Interviewer: What surface does this minibinder cover on its target, a bacterial nucleic acid-binding protein?

The target sequence is: MPIKHVIINASPLITLYKSKLADLLPQLFGQVNVPPAVWREVTACKDDIAAQSLPQATWANQLETITIDPKVSAWDLGAGESEVLSYALAHSDYTALLDDTAARRCAVSLKIPTLGTGGINVFAKRRGIIPSVAEPIQSLQNAGLWLSESLVQLLKQQAGE

The 63-residue starting design is: SQSEDDIFYVLQNILFLRFAEDGPEETLRQIELLVAKYAPGDEELLRLFEEAIEAMVRRPEAQ

Predicted complex (target, then binder):
Amino acid sequence: MPIKHVIINASPLITLYKSKLADLLPQLFGQVNVPPAVWREVTACKDDIAAQSLPQATWANQLETITIDPKVSAWDLGAGESEVLSYALAHSDYTALLDDTAARRCAVSLKIPTLGTGGINVFAKRRGIIPSVAEPIQSLQNAGLWLSESLVQLLKQQAGE
Amino acid sequence: SQSEDDIFYVLQNILFLRFAEDGPEETLRQIELLVAKYAPGDEELLRLFEEAIEAMVRRPEAQ
């Protein structure tokens, strides 16, 4: 079965690196496509582990210029989110990896499949790559991904825990 | 509100995680259960995700 295509925004990428979970990305998706605006955002904070690690990641495919679709620009999102959603809108076999609420709402309205950082960990658990989501979820929170107590419980339930 | 955003986040994850494995009917059932439990009476949310599932049935490479 062919590997599904994914395109990633900055939040899941930064959060996974800070949580020491970025290796889940190639294990789940093989190659991960990174828009130019996302690459610039991730590498702009040179002290961050994500900025130091992303340029060396062989699984990270740095994309060239992406044209922003008017249907996406109408949502007034960040540059990275606009590139992720515009690319996935133009390429029907792509899934957008996004955390921001407005970006995820845009995705549903445009019928673009998405997965958030918490969902990436649930997927890894269901694929048998990690044994539990409890410690990974704690690591995401320690890395600065704000997850409410109710969302944490829902993610654990999705993972069968 | 925050609880609405949390439910929305999880419902979207279900579209990816469940649709490929369990198909559209089970995916919808999971969405209905979560909305009934955590966002009771939110008919607009249900309708949005019903429409999203229908679109995903048609999203595979077609053109």

Designer: It covers several helices and adjoining loops, where the target's hydrophobic Val108, Leu115, Phe123 and Leu154 lie among the positively charged Arg104, Arg105, Lys111 and Arg126. The binder's first helix makes most of the contact, with support from its second and third. All structures and outcomes here are computed, and none is backed by experiment. Each variant is compared with the parent, the best design up to that point.

Interviewer: Does the F16V variant bind more tightly than the starting design?

Designer: Yes, it is predicted to bind far more tightly, and it becomes the parent. In the binder's first helix, Phe16 rests against the target's Thr95, Leu115 and Phe123. Valine keeps Leu115 and otherwise meets Ile3, Pro113 and Thr114, while binder Arg59 gains contact with target Asp93. The smaller hydrophobic group may let the helix settle better against this loop.

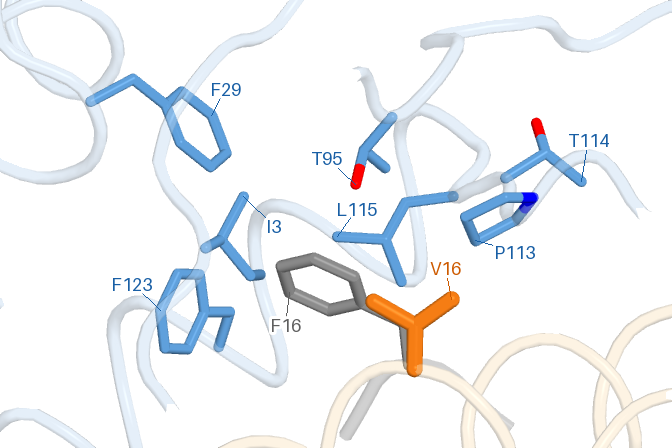
F16V, with the old side chain gray, the new one orange and target residues blue, including Ile3, Pro113, Leu115 and Phe123. Here and below, any dashes link polar atoms that lie close in one sampled model; the discussion ignores those that don't recur across predictions.

Interviewer: Would you keep or drop the variant with E21D and R59N?

Designer: Either way; predicted binding hardly shifts, so the parent stays. In the first helix, Asp21 preserves glutamate's salt bridge to target Arg126 and adds one to Arg127. In the third, Asn59 only grazes target Ser92, giving up arginine's hydrogen bonds to that loop's backbone and its packing against Asp93 and Pro113. A gain could be offsetting a loss, or neither may matter much.

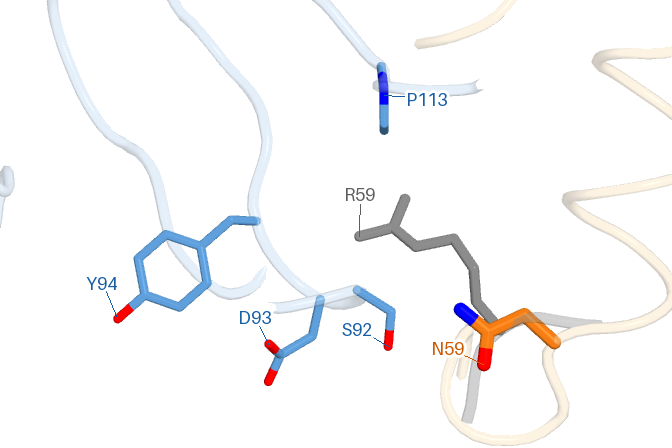
R59N beside target Ser92, Asp93, Tyr94 and Pro113.

Interviewer: Does the D5R variant still hold onto the target as well as before?

Designer: No, it is predicted to hold on less well and is dropped. Both residues touch target Thr101 from the first helix, but arginine loses aspartate's salt bridge to Arg105. Binder Arg59 also stops packing against target Asp93 and Pro113. Placing a positive charge near Arg105 is a plausible cause of the decline.

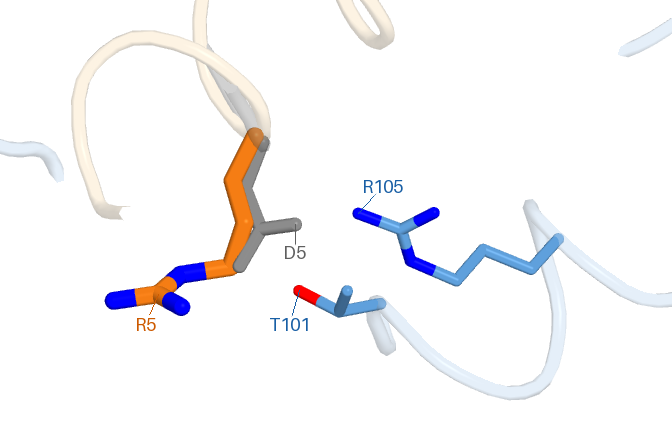
D5R beside target Thr101 and Arg105.

Interviewer: Does V10Q tend to improve or spoil binding?

Designer: It tends to spoil predicted binding, so valine stays. Val10, in the first helix, lies against target Leu154 and Gln158. Glutamine touches and hydrogen-bonds to both, but binder Asn13 loses its hold on Gln158, and binder Tyr9 separates from target Leu155. The longer polar side chain seems to make its bonds at its neighbours' expense.

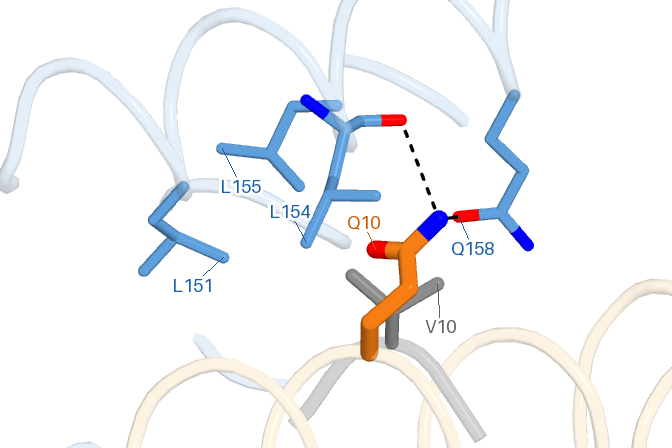
V10Q among target Leu151, Leu154, Leu155 and Gln158.

Interviewer: Does the F8K variant bind more tightly than the parent?

Designer: No, about as tightly in the prediction, so it is not adopted. Phe8 leans from the first helix onto target Arg105 and Val108, whereas lysine finds no lasting partner. Packing elsewhere shifts both ways: binder Val16 gains target Thr95, for example, while binder Leu17 loses Val122. The ring appears dispensable.

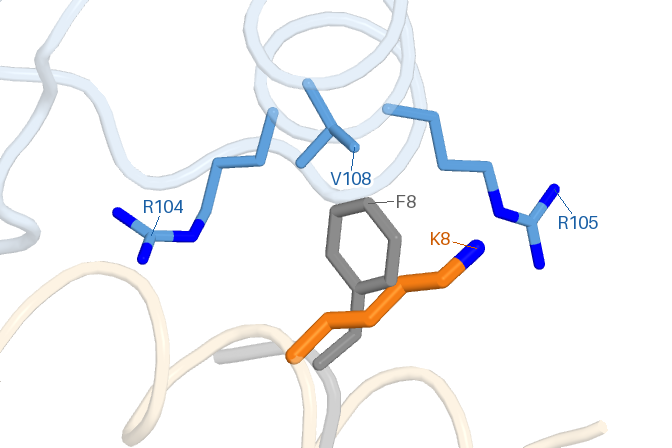
F8K near target Arg104, Arg105 and Val108.

Interviewer: Would you keep E51D or drop it?

Designer: Either would do; modelled binding is about level, and the parent stands. Shortening this third-helix side chain removes its salt bridge to target Lys111, and binder Tyr38 loses a hydrogen bond to target Gln157. Such polar links may be worth little when water competes for them.

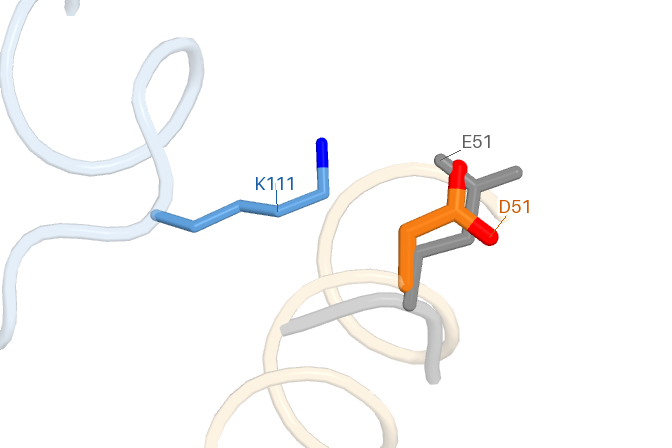
E51D next to target Lys111.

Interviewer: Does the E4R variant hold on as well as the parent?

Designer: Yes, about as well by prediction, so Glu4 remains. This glutamate, early in the first helix, only brushes target Arg105. Arginine puts a like charge nearby, and binder Leu17 loses contact with target Val122. Unlike position 5, position 4 has no salt bridge to lose in this parent, which may explain its tolerance.

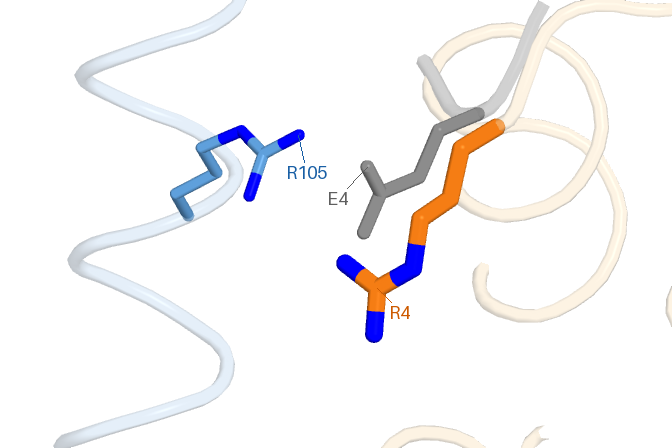
E4R next to target Arg105.

Interviewer: Do Q2P and P60A together improve or spoil binding?

Designer: They improve predicted binding, and both enter the parent. Gln2, in the binder's opening loop, has no stable contact, while proline rests on target Leu154. At the end of the third helix, Pro60 skims target Ser92 and alanine skims Met1. Binder Tyr38 loses its hydrogen bond to target Gln157, and binder Arg59 its packing against Asp93. Covering Leu154 could explain the gain, but neither mutation appears alone, so neither can take the credit.

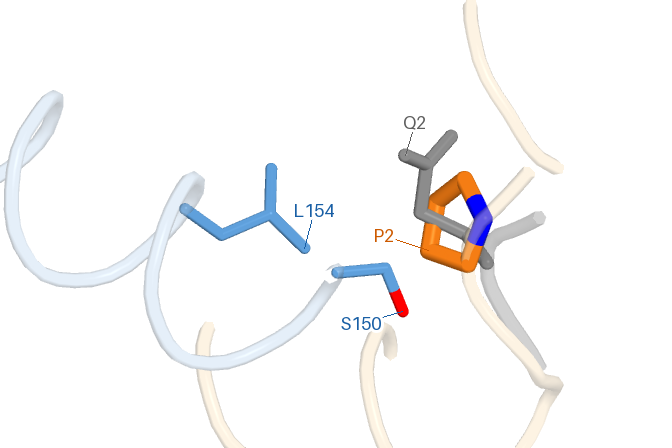
Q2P beside target Ser150 and Leu154.

Interviewer: Does R59H make binding tighter?

Designer: No, it is computed to be about as tight, and arginine stays. Arg59 hydrogen-bonds to the backbone of target Ser92 and Lys111 and lies against Pro113. Histidine instead bonds to Ser92 and Asp93 and touches Met1. This edge of the site seems to accept either arrangement.

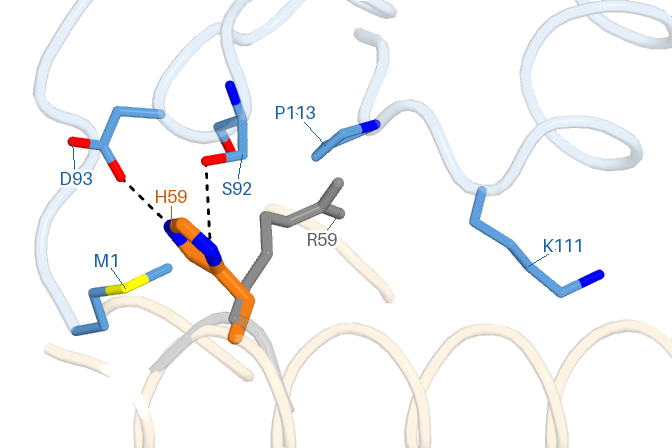
R59H among target Met1, Ser92, Asp93, Lys111 and Pro113.

Interviewer: Would you keep the L17I variant or drop it?

Designer: Keep it; predicted binding improves, making this the parent. Leu17, in the first helix, contacts target Leu115 and Phe123, and isoleucine reaches Val122 as well. Binder Met56 and Arg59 gain packing with target Pro113 and Asp93 respectively, though binder Gln12 loses Val108. Since the two side chains are the same size, isoleucine's earlier branching probably suits the shape of this hydrophobic patch.

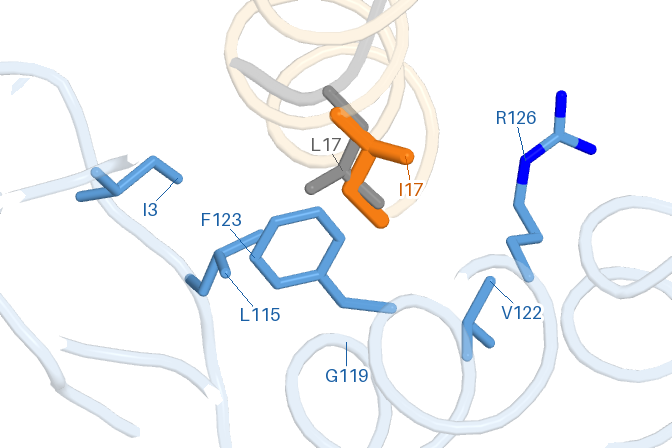
L17I facing target Leu115, Val122 and Phe123.

Interviewer: With L48E and R59E, does the binder still hold on as well?

Designer: Yes, about as well in the model, and neither is carried forward. In the third helix, Glu48 touches target Val108 as leucine does, perhaps through its carbon stem. Glu59 loses arginine's bonds to the target backbone and its Pro113 contact, but hydrogen-bonds to Ser92. It also sits near the negative Asp93, with no evident net cost to the pair.

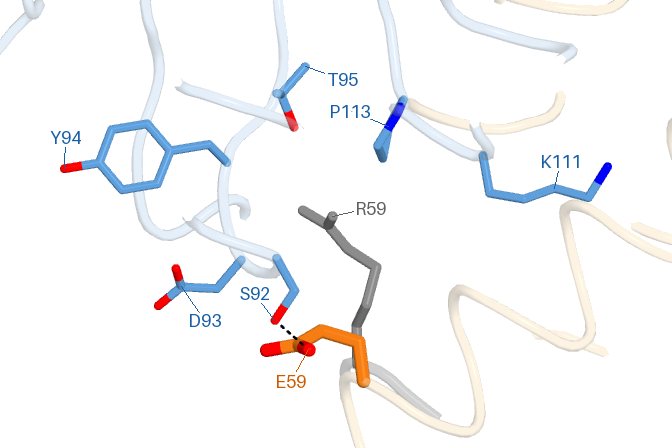
R59E beside target Ser92, Asp93, Tyr94 and Pro113.

Interviewer: Does D5N tend to help binding or spoil it?

Designer: It seems to do neither in the prediction, so Asp5 stays. Asparagine loses the contact with target Thr101 and replaces the salt bridge to Arg105 with a hydrogen bond. Taken with D5R, this suggests that a neutral polar partner is enough for Arg105, while a long, positive one is unwelcome.

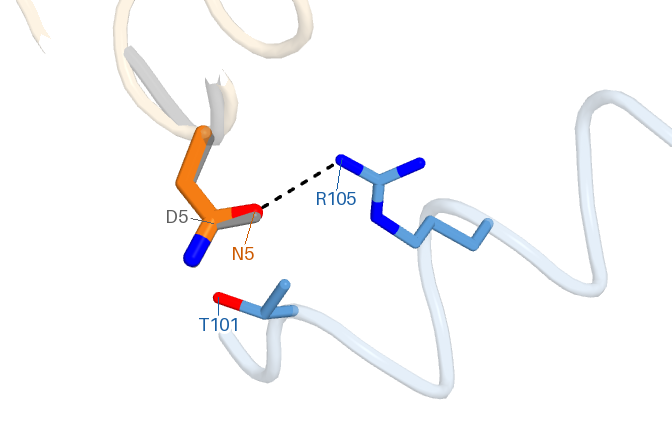
D5N beside target Thr101 and Arg105.

Interviewer: Is the F8E variant a tighter binder than the parent?

Designer: No, its expected binding is much the same, and the parent is unchanged. Glutamate gives up the ring's packing against target Arg105 and Val108, while binder Gln12 picks up Val108. Despite their opposite charges, Glu8 scarcely meets Arg105, so a nearby charge does not guarantee a salt bridge.

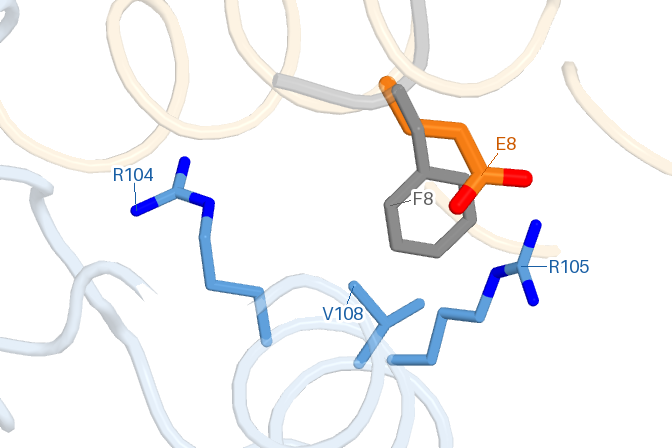
F8E near target Arg104, Arg105 and Val108.

Interviewer: Would you keep or drop R18W combined with Q63H?

Designer: Either way; computed binding barely moves, so both are left out. In the first helix, tryptophan removes a like charge near target Arg126 and lies against it and Gln158. At the binder's tail, histidine keeps glutamine's contact with target Asp93 and adds a hydrogen bond to Ser92. Binder Glu21 also gains a salt bridge to target Arg127. The contacts don't explain why no improvement follows.

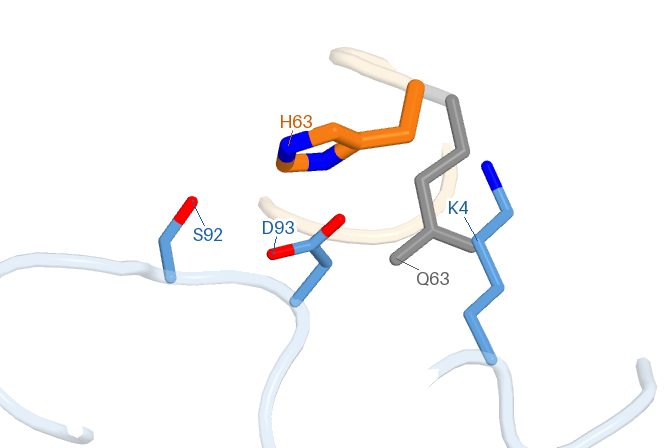
Q63H near target Lys4, Ser92 and Asp93.

Interviewer: Does the variant with F49Y and R59H hold on as well as before?

Designer: Yes, its predicted hold is similar, and the parent remains. In the third helix, tyrosine largely loses phenylalanine's contact with target Val108. His59 retains Ser92 but lets go of Asp93, Tyr94 and Pro113. Binder Gln12 trades its bonds and packing with target Arg104 for contact with Val108, and binder Glu4 gains a salt bridge to Arg105, which may compensate.

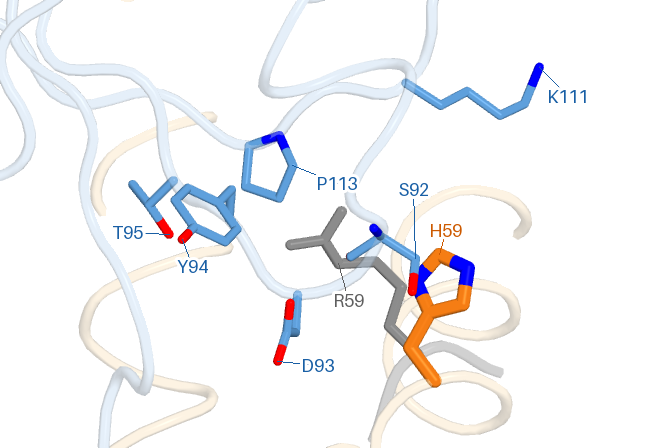
R59H beside target Ser92, Asp93, Tyr94 and Pro113.

Interviewer: Do F8W and A52S tend to improve or spoil binding?

Designer: The pair is predicted to do neither and is set aside. Tryptophan covers target Arg105 and Val108 just as phenylalanine does, in keeping with a tolerant position 8. Residue 52, in the third helix, stays at the fringe of target Val108 and Lys111 with or without a hydroxyl.

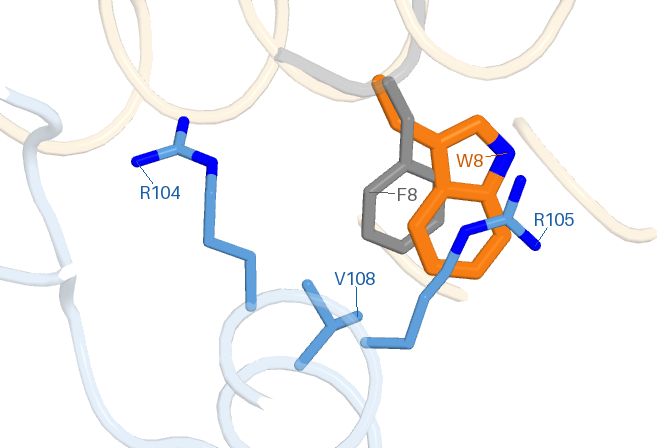
F8W near target Arg104, Arg105 and Val108.

Interviewer: Does the Y38R variant bind more tightly?

Designer: No, about as tightly by prediction, so tyrosine stays. From the second helix, Tyr38 rests on target Leu154, whereas arginine only grazes Leu154 and Gln157. Binder Pro2 gains contact with target Ser150. The ring may be expendable because the parent's Pro2 and Val10 also cover Leu154.

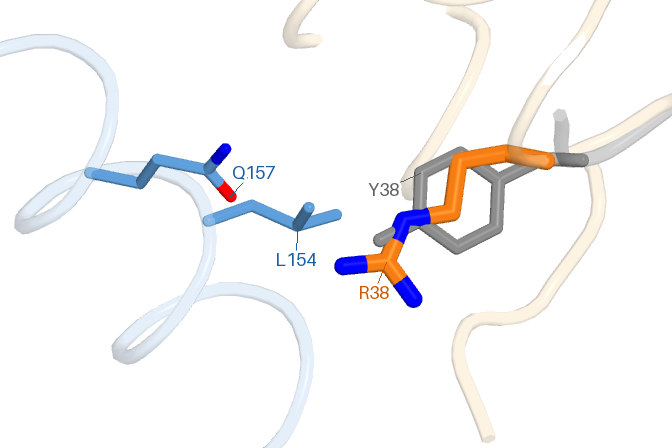
Y38R beside target Leu154 and Gln157.

Interviewer: Would you keep A55S or drop it?

Designer: Either way; modelled binding is essentially unchanged, and alanine stays. Both small residues sit against target Lys111 from the third helix, and serine's hydroxyl finds no hydrogen bond to the target.

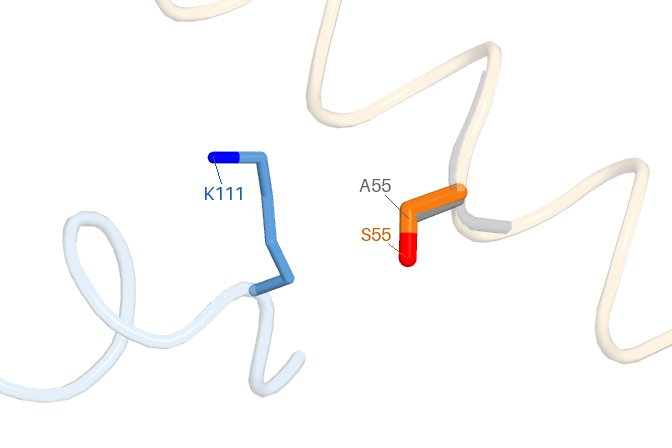
A55S next to target Lys111.

Interviewer: Which design ranks best overall?

Designer: The one carrying Q2P, F16V, L17I and P60A. It is predicted to bind far better than the start, and its interface is modelled with confidence.

Its sequence is: SPSEDDIFYVLQNILVIRFAEDGPEETLRQIELLVAKYAPGDEELLRLFEEAIEAMVRRAEAQ

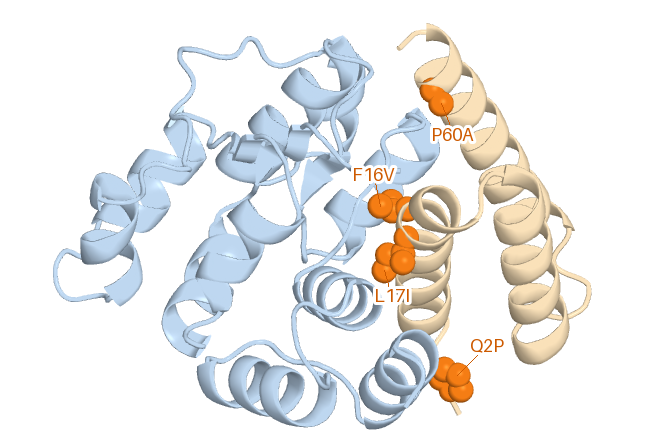
The final complex, with the target pale blue, the binder pale orange and the side chains that differ from the start as orange spheres.

Interviewer: What does this target want from a binder?

Designer: The predictions favor compact, branched hydrophobic side chains along the binder's first helix: Val16 against the target loop from Pro113 to Leu115, Ile17 against Leu115, Val122 and Phe123, and Val10 against Leu154 and Gln158. Position 5 suits aspartate or asparagine as a partner for target Arg105, and binder Pro2 and Ala60 are favored as a pair.

Binder Asp6, Tyr9, Gln12 and Asn13 supply hydrogen bonds and packing, with Tyr9 lying among target Arg104, Leu151 and Leu155. No variant changes them, so their importance is inferred from contacts alone.

The predictions argue against a bulky phenylalanine at binder position 16, glutamine at 10 and arginine at 5. Positions 4, 8, 38, 51, 55 and 59 tolerate the replacements tried, and extra polar contacts around the rim bring no clear gain. The strongest modelled preference is for a close hydrophobic fit around target Leu115.